# Fitting a minibinder to a Streptomyces plasmid stabilization protein

The starting design is an 81-residue minibinder that rests its second and third helices, and the loop between them, against a plasmid stabilization protein from Streptomyces. All structures and outcomes here are computed rather than measured, so real binding may differ.

Target sequence: MSHEVVWETDAVNAAAGFLADDPAGLRALVDGIDALATEQRPKNSAPWGTDKRRLRVGRYRAIYRIDDGTVTVLVLHVGRGAAA

Starting binder sequence: SPEEERKKKKMKKLVEKLKNLVIKMGNSSDPKKREKLKKKIEKTISKLFKILDSVEDKKDPEVQEIALNALLYMIEFKKLQ

Folding the sequences together gives this model.
Amino acid sequence: MSHEVVWETDAVNAAAGFLADDPAGLRALVDGIDALATEQRPKNSAPWGTDKRRLRVGRYRAIYRIDDGTVTVLVLHVGRGAAA
Amino acid sequence: SPEEERKKKKMKKLVEKLKNLVIKMGNSSDPKKREKLKKKIEKTISKLFKILDSVEDKKDPEVQEIALNALLYMIEFKKLQ
């Protein structure tokens, strides 16, 4: 069963800034986030705090919450690790 | 710069094309038409990214707005697949 992936405004705005700077890297992140629809706990993710998970794709990370009741993955935040 | 303004103008046209293709794909139930639209969308995204990569001032508010709109349509595109 596929979860609907929903992005919070903060996550969209941060990702848009990264897209302008690094289109290829952000495309990979969007693909990785979309894959959460069919696998909510992939190997490139880990628990984050109490009720969230952190996905890592290249230099990027996404903080997200799984809601099995609404069959939704909510993407809360997108960040970029220290690369330079 | 006249060249940087041309880049922004072209990117705005590509984002408008991306929007229209995504809408068209969302309104189509024909698998062959959807596959053709998917390929056109992917090509449009690739053209847009090439120009984005070449932009001198990536913090230009217009470039940031173009990137935001492109991202929103890319997210919508993923939902259609």

The binder's third helix lays Ala67, Leu68, Leu71, Leu72 and Ile75 across a nonpolar target surface, while its Lys78 forms a salt bridge with target Asp31. Phe49 and Leu52, on the binder's second helix, meet target Pro23. Each candidate carries mutations in the parent sequence, meaning the best binder so far.

## The surface around target Ala16, Ala20 and Pro23

Q: Binder Ala67 rests on target Ala20, and binder Leu68 on target Ala16. Could you say whether valine in place of each is favourable for binding?

A: No, the pair is predicted to be strongly unfavourable, and no reliable bound arrangement emerges. Valine branches close to the backbone and suits helices poorly, so adjacent valines may unsettle the third helix. Neither can be blamed alone, and the parent sequence stays.

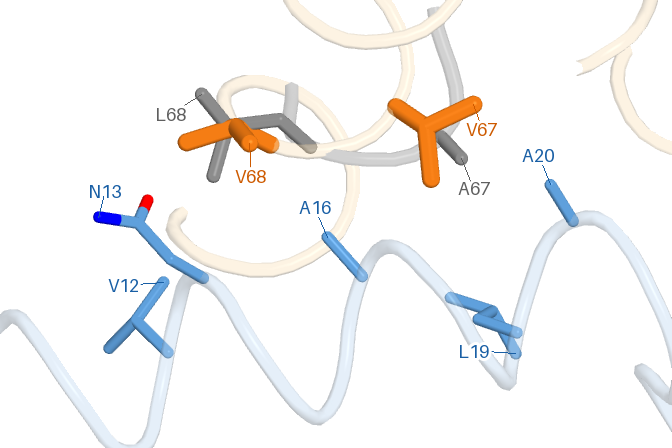
Valines in place of binder Ala67 and Leu68 near target Ala16 and Ala20, with old side chains gray, new ones orange and target residues blue. Each close-up shows one of several predicted models, with close polar atoms joined by dashes; only those that persist from model to model count as bonds in the text.

Q: Binder Phe49 lies against target Leu19, Pro23 and Arg27. If I introduce tyrosine in its place, does binding go down?

A: No, predicted binding holds about steady. Tyrosine meets the same residues, and binder Lys58 gains contact with target Ala20. The ring probably does the same job with or without a hydroxyl group. The parent sequence keeps phenylalanine.

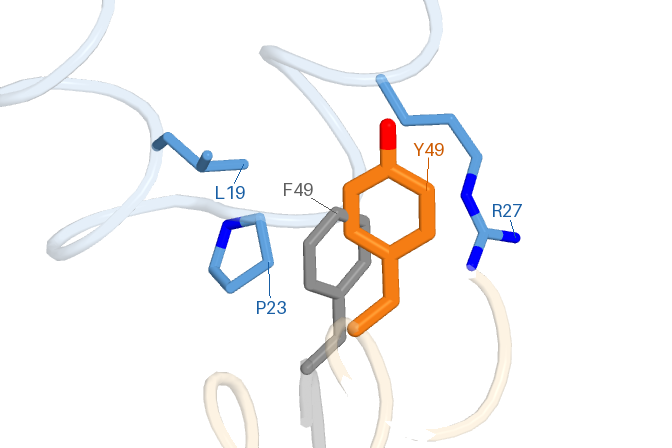
Tyrosine in place of binder Phe49, with target Leu19, Pro23 and Arg27.

Q: If methionine goes in place of binder Leu68, which touches target Ala16, is the complex more or less stable?

A: Less stable, by prediction, so leucine stays. Methionine keeps Ala16 and also reaches target Val12 and Asn13. Wider contact need not mean a better fit, and holding this flexible side chain still may cost more than it returns.

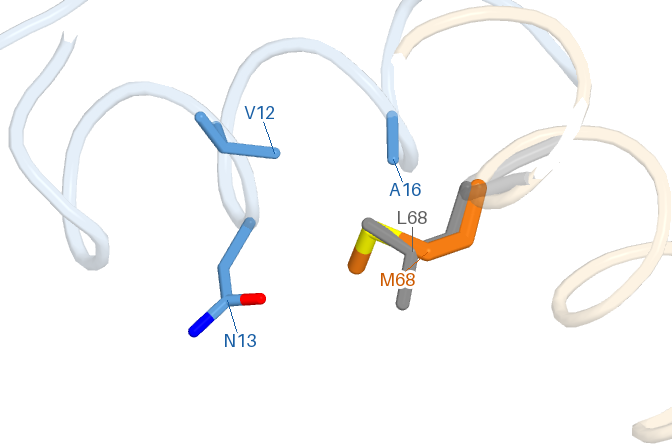
Methionine in place of binder Leu68, with target Val12, Asn13 and Ala16.

Q: Lys58, in the binder's loop, leans on target Asp21, while Gln64 in the third helix grazes target Gly17 and Ala20. Would valine in place of Lys58 with methionine in place of Gln64 be preferred over the parent sequence?

A: No, the parent sequence is expected to bind better and is kept. Valine contacts target Ala20 instead of Asp21, and methionine settles on Gly17. Losing a positive charge beside the aspartate may matter, but the two mutations cannot be separated here.

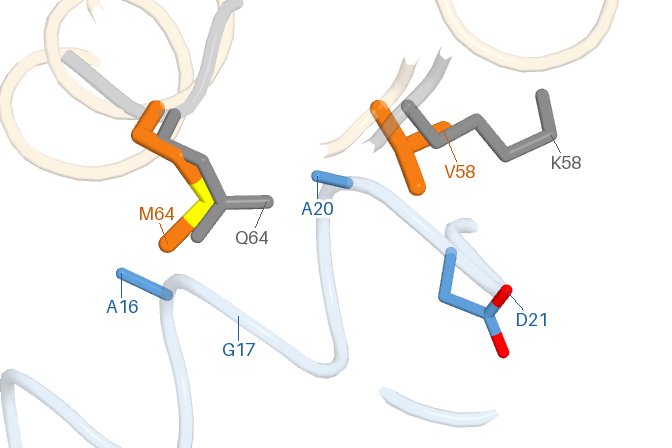
Valine in place of binder Lys58 and methionine in place of Gln64, with target Gly17, Ala20 and Asp21.

Q: Is tyrosine in place of binder Lys58, the neighbour of target Asp21, a favourable change?

A: No, it is computed to be very unfavourable, and the binder cannot be placed with confidence. That leaves no contacts to interpret, though a flexible, positive side chain plausibly suits this acidic spot better than a bulky ring. Lysine stays.

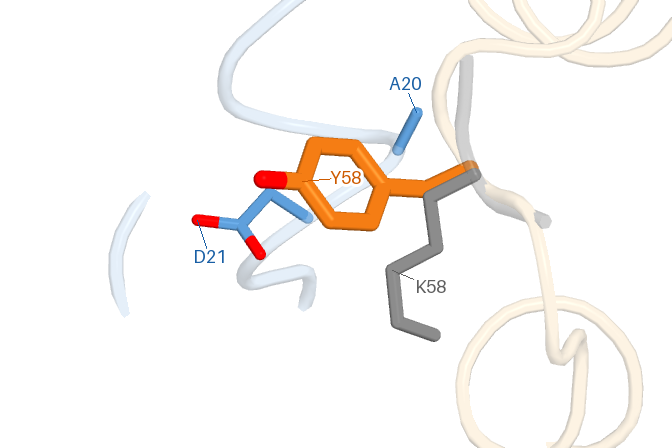
Tyrosine in place of binder Lys58, with target Ala20 and Asp21.

## Along the binder's third helix

Q: Binder Met74 only brushes target Leu19 and Val30. If I put tryptophan in its place, does binding go down?

A: No, predicted binding goes up sharply, and this candidate becomes the parent sequence. Trp74 presses against target Arg27 and Val30, and binder Asp53 now meets target Pro23. The broad ring probably fills space that methionine leaves open, covering the valine and the arginine's hydrocarbon stem.

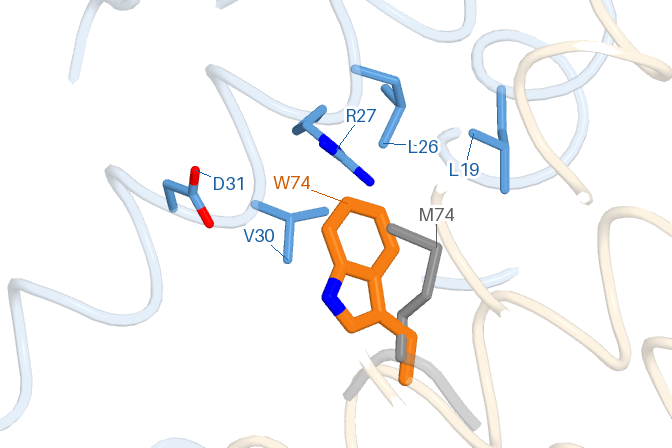
Tryptophan in place of binder Met74, with target Leu19, Arg27 and Val30.

Q: Binder Leu71 covers target Val12, Ala15 and Ala16, while binder Lys78 pairs with target Asp31 and touches Asp34. With methionine in place of Leu71 and glycine in place of Lys78, is the complex more or less stable?

A: The modelled complex is less stable, so neither mutation is kept. Methionine trades target Val12 for Trp7 and Leu19, while glycine loses the salt bridge and scarcely reaches Asp34. The missing charge pair and glycine's tendency to loosen helices are plausible causes, although methionine may contribute.

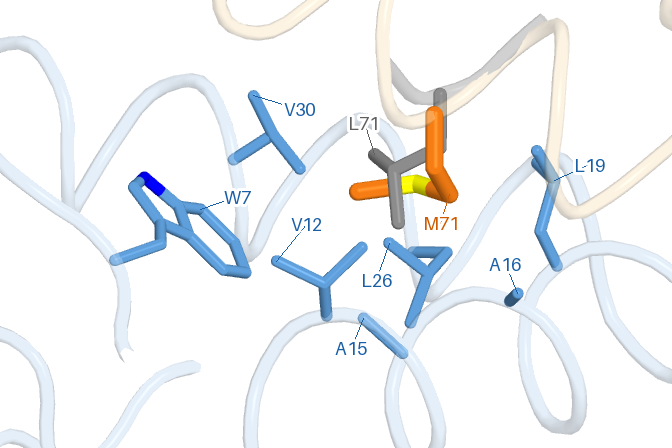
Methionine in place of binder Leu71, with target Trp7, Val12, Ala15, Ala16 and Leu19.

Q: Binder Ala70 has no consistent contact with the target. Would a candidate with phenylalanine in its place be preferred over the parent sequence?

A: Yes, it is predicted to bind better and becomes the new parent sequence. Phe70 reaches target Leu19, as binder Ala67 now does too, though binder Leu52 leaves target Ala20. The gain likely comes from burying more of the target's nonpolar Leu19.

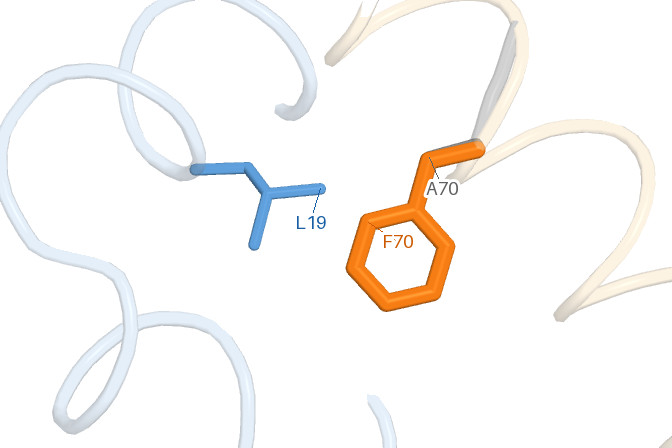
Phenylalanine in place of binder Ala70, with target Leu19.

## The target's Pro23 patch and acidic edge

Q: Binder Phe49 touches target Leu19, Pro23 and Arg27, while Lys79, late in the third helix, skims target Glu4 and Val5. Is leucine in place of Phe49, together with arginine in place of Lys79, favourable?

A: Yes, the prediction is favourable, and both join the parent sequence. Leu49 keeps Pro23 and Arg27, and Arg79 forms a salt bridge with Glu4. Among other shifts, binder Lys58 gains a hydrogen bond to the backbone of target Ala20. The new charge pair is an appealing explanation, but this candidate cannot divide the credit.

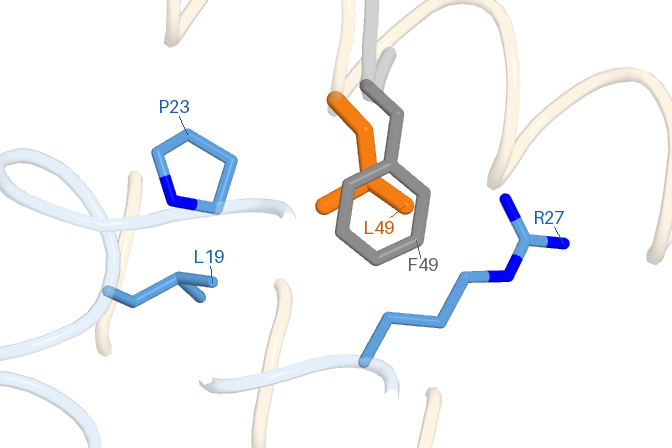
Leucine in place of binder Phe49, with target Leu19, Pro23 and Arg27.

Q: Binder Leu49 now sits on target Pro23 and Arg27. If I introduce glutamine in its place, does binding go down?

A: Yes, computed binding drops steeply, so leucine stays. Glutamine keeps both neighbours and adds hydrogen bonds to Arg27 and the Pro23 backbone. However, binder Asp53 loses Pro23 and binder Lys58 loses its hydrogen bond. The new bonds probably fail to repay the cost of taking a polar group out of water.

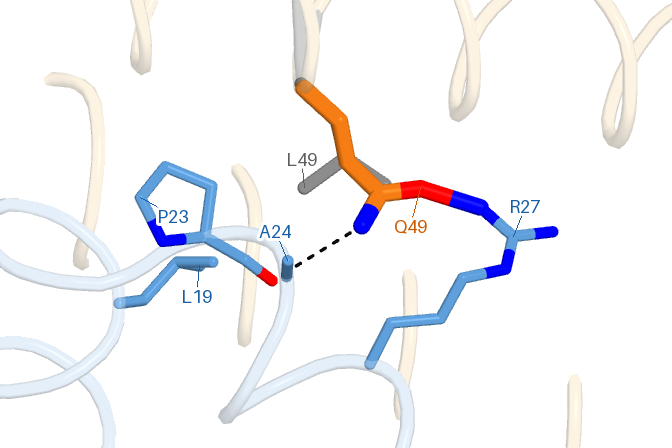
Glutamine in place of binder Leu49, with target Leu19, Pro23, Ala24 and Arg27.

Q: Binder Ala67 touches target Leu19, and binder Lys78 lies on target Val30 and Asp34 while pairing with Asp31. With aspartate in place of Ala67 and asparagine in place of Lys78, is the complex more or less stable?

A: It is predicted to be far less stable, with no trustworthy docked arrangement, and both mutations are dropped. Aspartate would put a charge against a leucine, and asparagine cannot form the salt bridge. Either or both could be responsible.

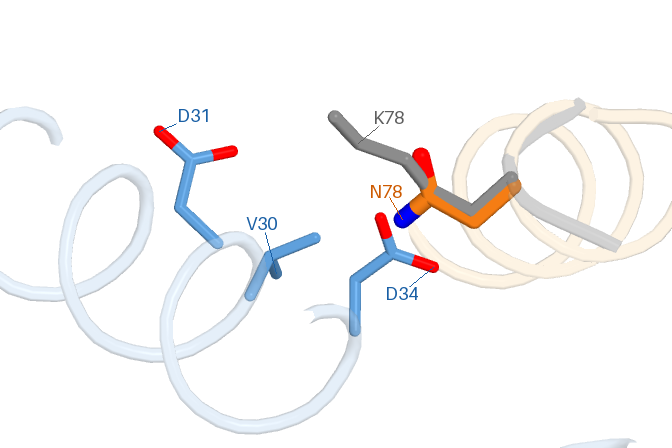
Asparagine in place of binder Lys78, overlaid on the parent's pose, with target Val30, Asp31 and Asp34.

Q: Binder Leu49 contacts target Pro23 and Arg27, and Val63, in the third helix, just reaches target Ala20. Would aspartate in place of Leu49 with isoleucine in place of Val63 be preferred?

A: No, the parent sequence is expected to bind far better and remains. The candidate finds no dependable position on the target. Aspartate is the likelier culprit, since polar glutamine also fares badly there, but isoleucine is not tested alone.

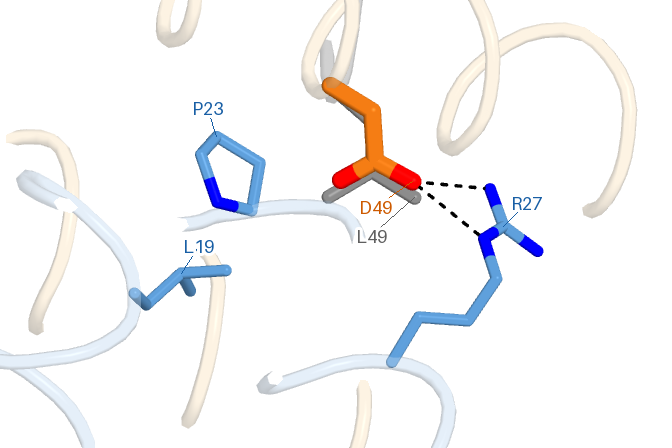
Aspartate in place of binder Leu49, with target Leu19, Pro23 and Arg27.

## The nonpolar centre and its rim

Q: Binder Trp74 lies against target Arg27 and Val30. Could you say whether phenylalanine in its place is favourable?

A: No, it is predicted to be unfavourable, and tryptophan stays. Phenylalanine touches the same residues, but contacts shift elsewhere: binder Asp53 loses target Pro23, and binder Lys58 loses its hydrogen bond. The smaller ring may fill the space less fully and seat the binder differently.

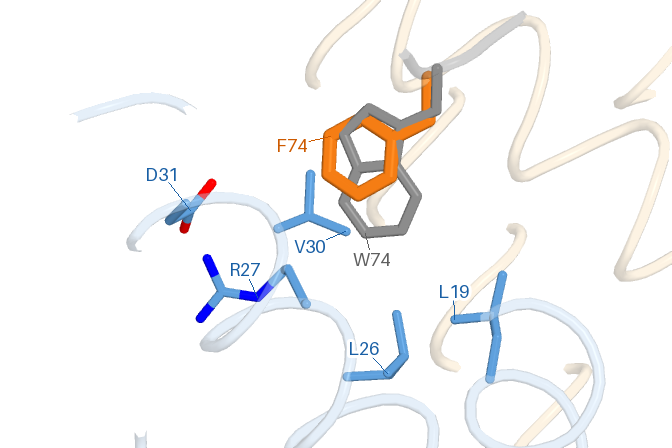
Phenylalanine in place of binder Trp74, with target Leu26, Arg27 and Val30.

Q: Binder Leu52 rests on target Leu19 and Ala20, and binder Arg79 pairs with target Glu4. If I introduce isoleucine in place of Leu52 and aspartate in place of Arg79, does binding go down?

A: Yes, modelled binding drops, and the parent sequence stands. Isoleucine shifts to target Ala20 and Pro23, while aspartate brings a negative charge close to Glu4. Turning attraction into repulsion probably hurts, though isoleucine's share is unknown.

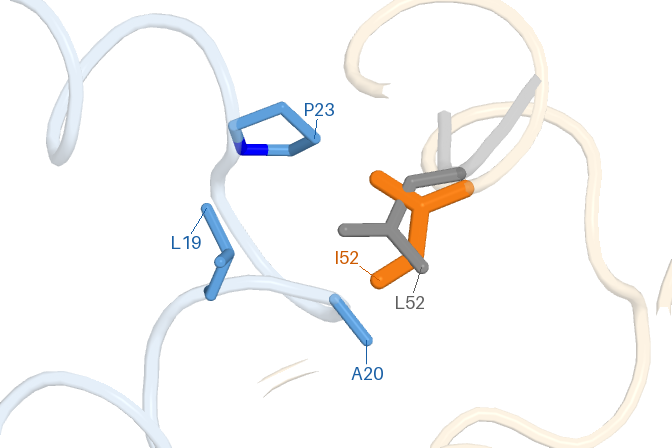
Isoleucine in place of binder Leu52, with target Leu19, Ala20 and Pro23.

Q: Binder Gln64 makes only glancing contact with target Ala16, Gly17 and Ala20. With asparagine in its place, is the complex more or less stable?

A: About equally stable, by prediction, so glutamine is retained. Asparagine still grazes Ala16 and Gly17, and binder Lys58 lies less closely against Ala20. Shortening such a loosely engaged amide side chain presumably changes little.

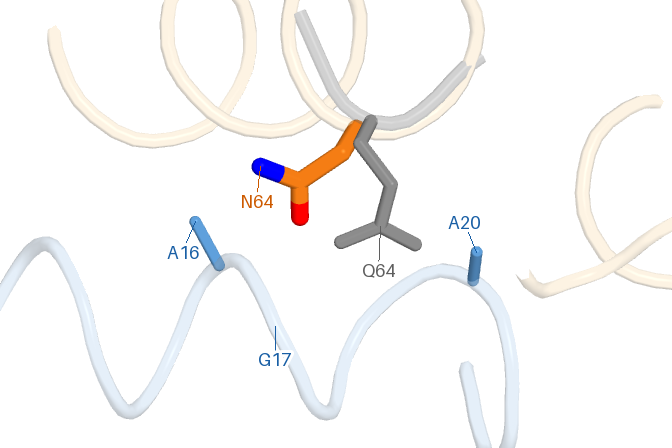
Asparagine in place of binder Gln64, with target Ala16, Gly17 and Ala20.

Q: Would tyrosine in place of binder Arg79, the salt-bridge partner of target Glu4, be preferred over the parent sequence?

A: No, the parent sequence is predicted to bind far better and is kept. Tyrosine touches Glu4 without pairing charges. Binder Leu52 gains target Pro23, but Asp53 loses it and Lys58 loses its hydrogen bond. This single mutation suggests that the salt bridge matters and that mere contact cannot replace it.

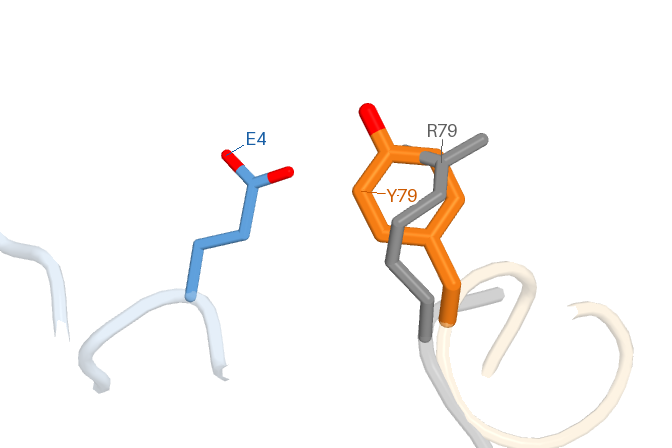
Tyrosine in place of binder Arg79, with target Glu4.

## The interface as a whole

The best design carries leucine in place of Phe49, phenylalanine in place of Ala70, tryptophan in place of Met74 and arginine in place of Lys79. It is predicted to bind far better than the starting design, and its interface is modelled with confidence.

Final binder sequence: SPEEERKKKKMKKLVEKLKNLVIKMGNSSDPKKREKLKKKIEKTISKLLKILDSVEDKKDPEVQEIALNFLLYWIEFKRLQ

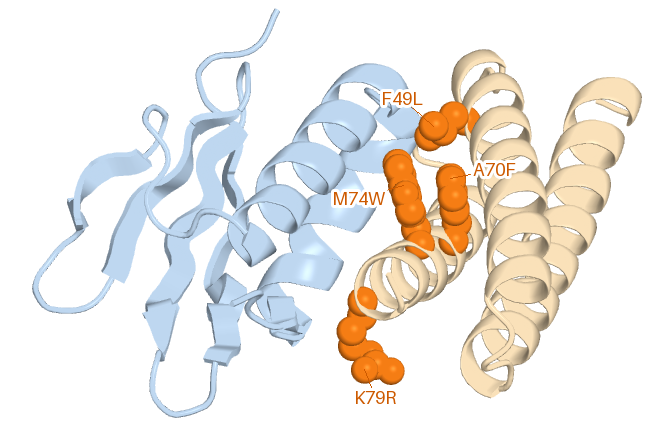
The final complex, with the target pale blue, the binder pale orange and side chains that differ from the start as orange spheres.

The predictions favour a binder with large aromatic side chains over the target's nonpolar centre. The clearest gains come from Trp74 against target Arg27 and Val30, where methionine and phenylalanine both do less well, and from Phe70 against target Leu19. Position 49 suits leucine or an aromatic ring over target Pro23, and position 68 prefers leucine to methionine. Binder Leu52, Ala67, Leu71, Leu72 and Ile75 complete this face, though none is tested alone.

Around the edge, the predictions favour long, positive side chains beside the target's acidic residues: binder Arg79 with Glu4, Lys58 by Asp21 and the Ala20 backbone, and, less certainly, Lys78 with Asp31. They argue against glutamine at 49 and tyrosine at 58 or 79. On the weaker evidence of paired mutations, they also discourage aspartate at 49, 67 or 79, adjacent valines at 67 and 68, and removing the positive charge at 78.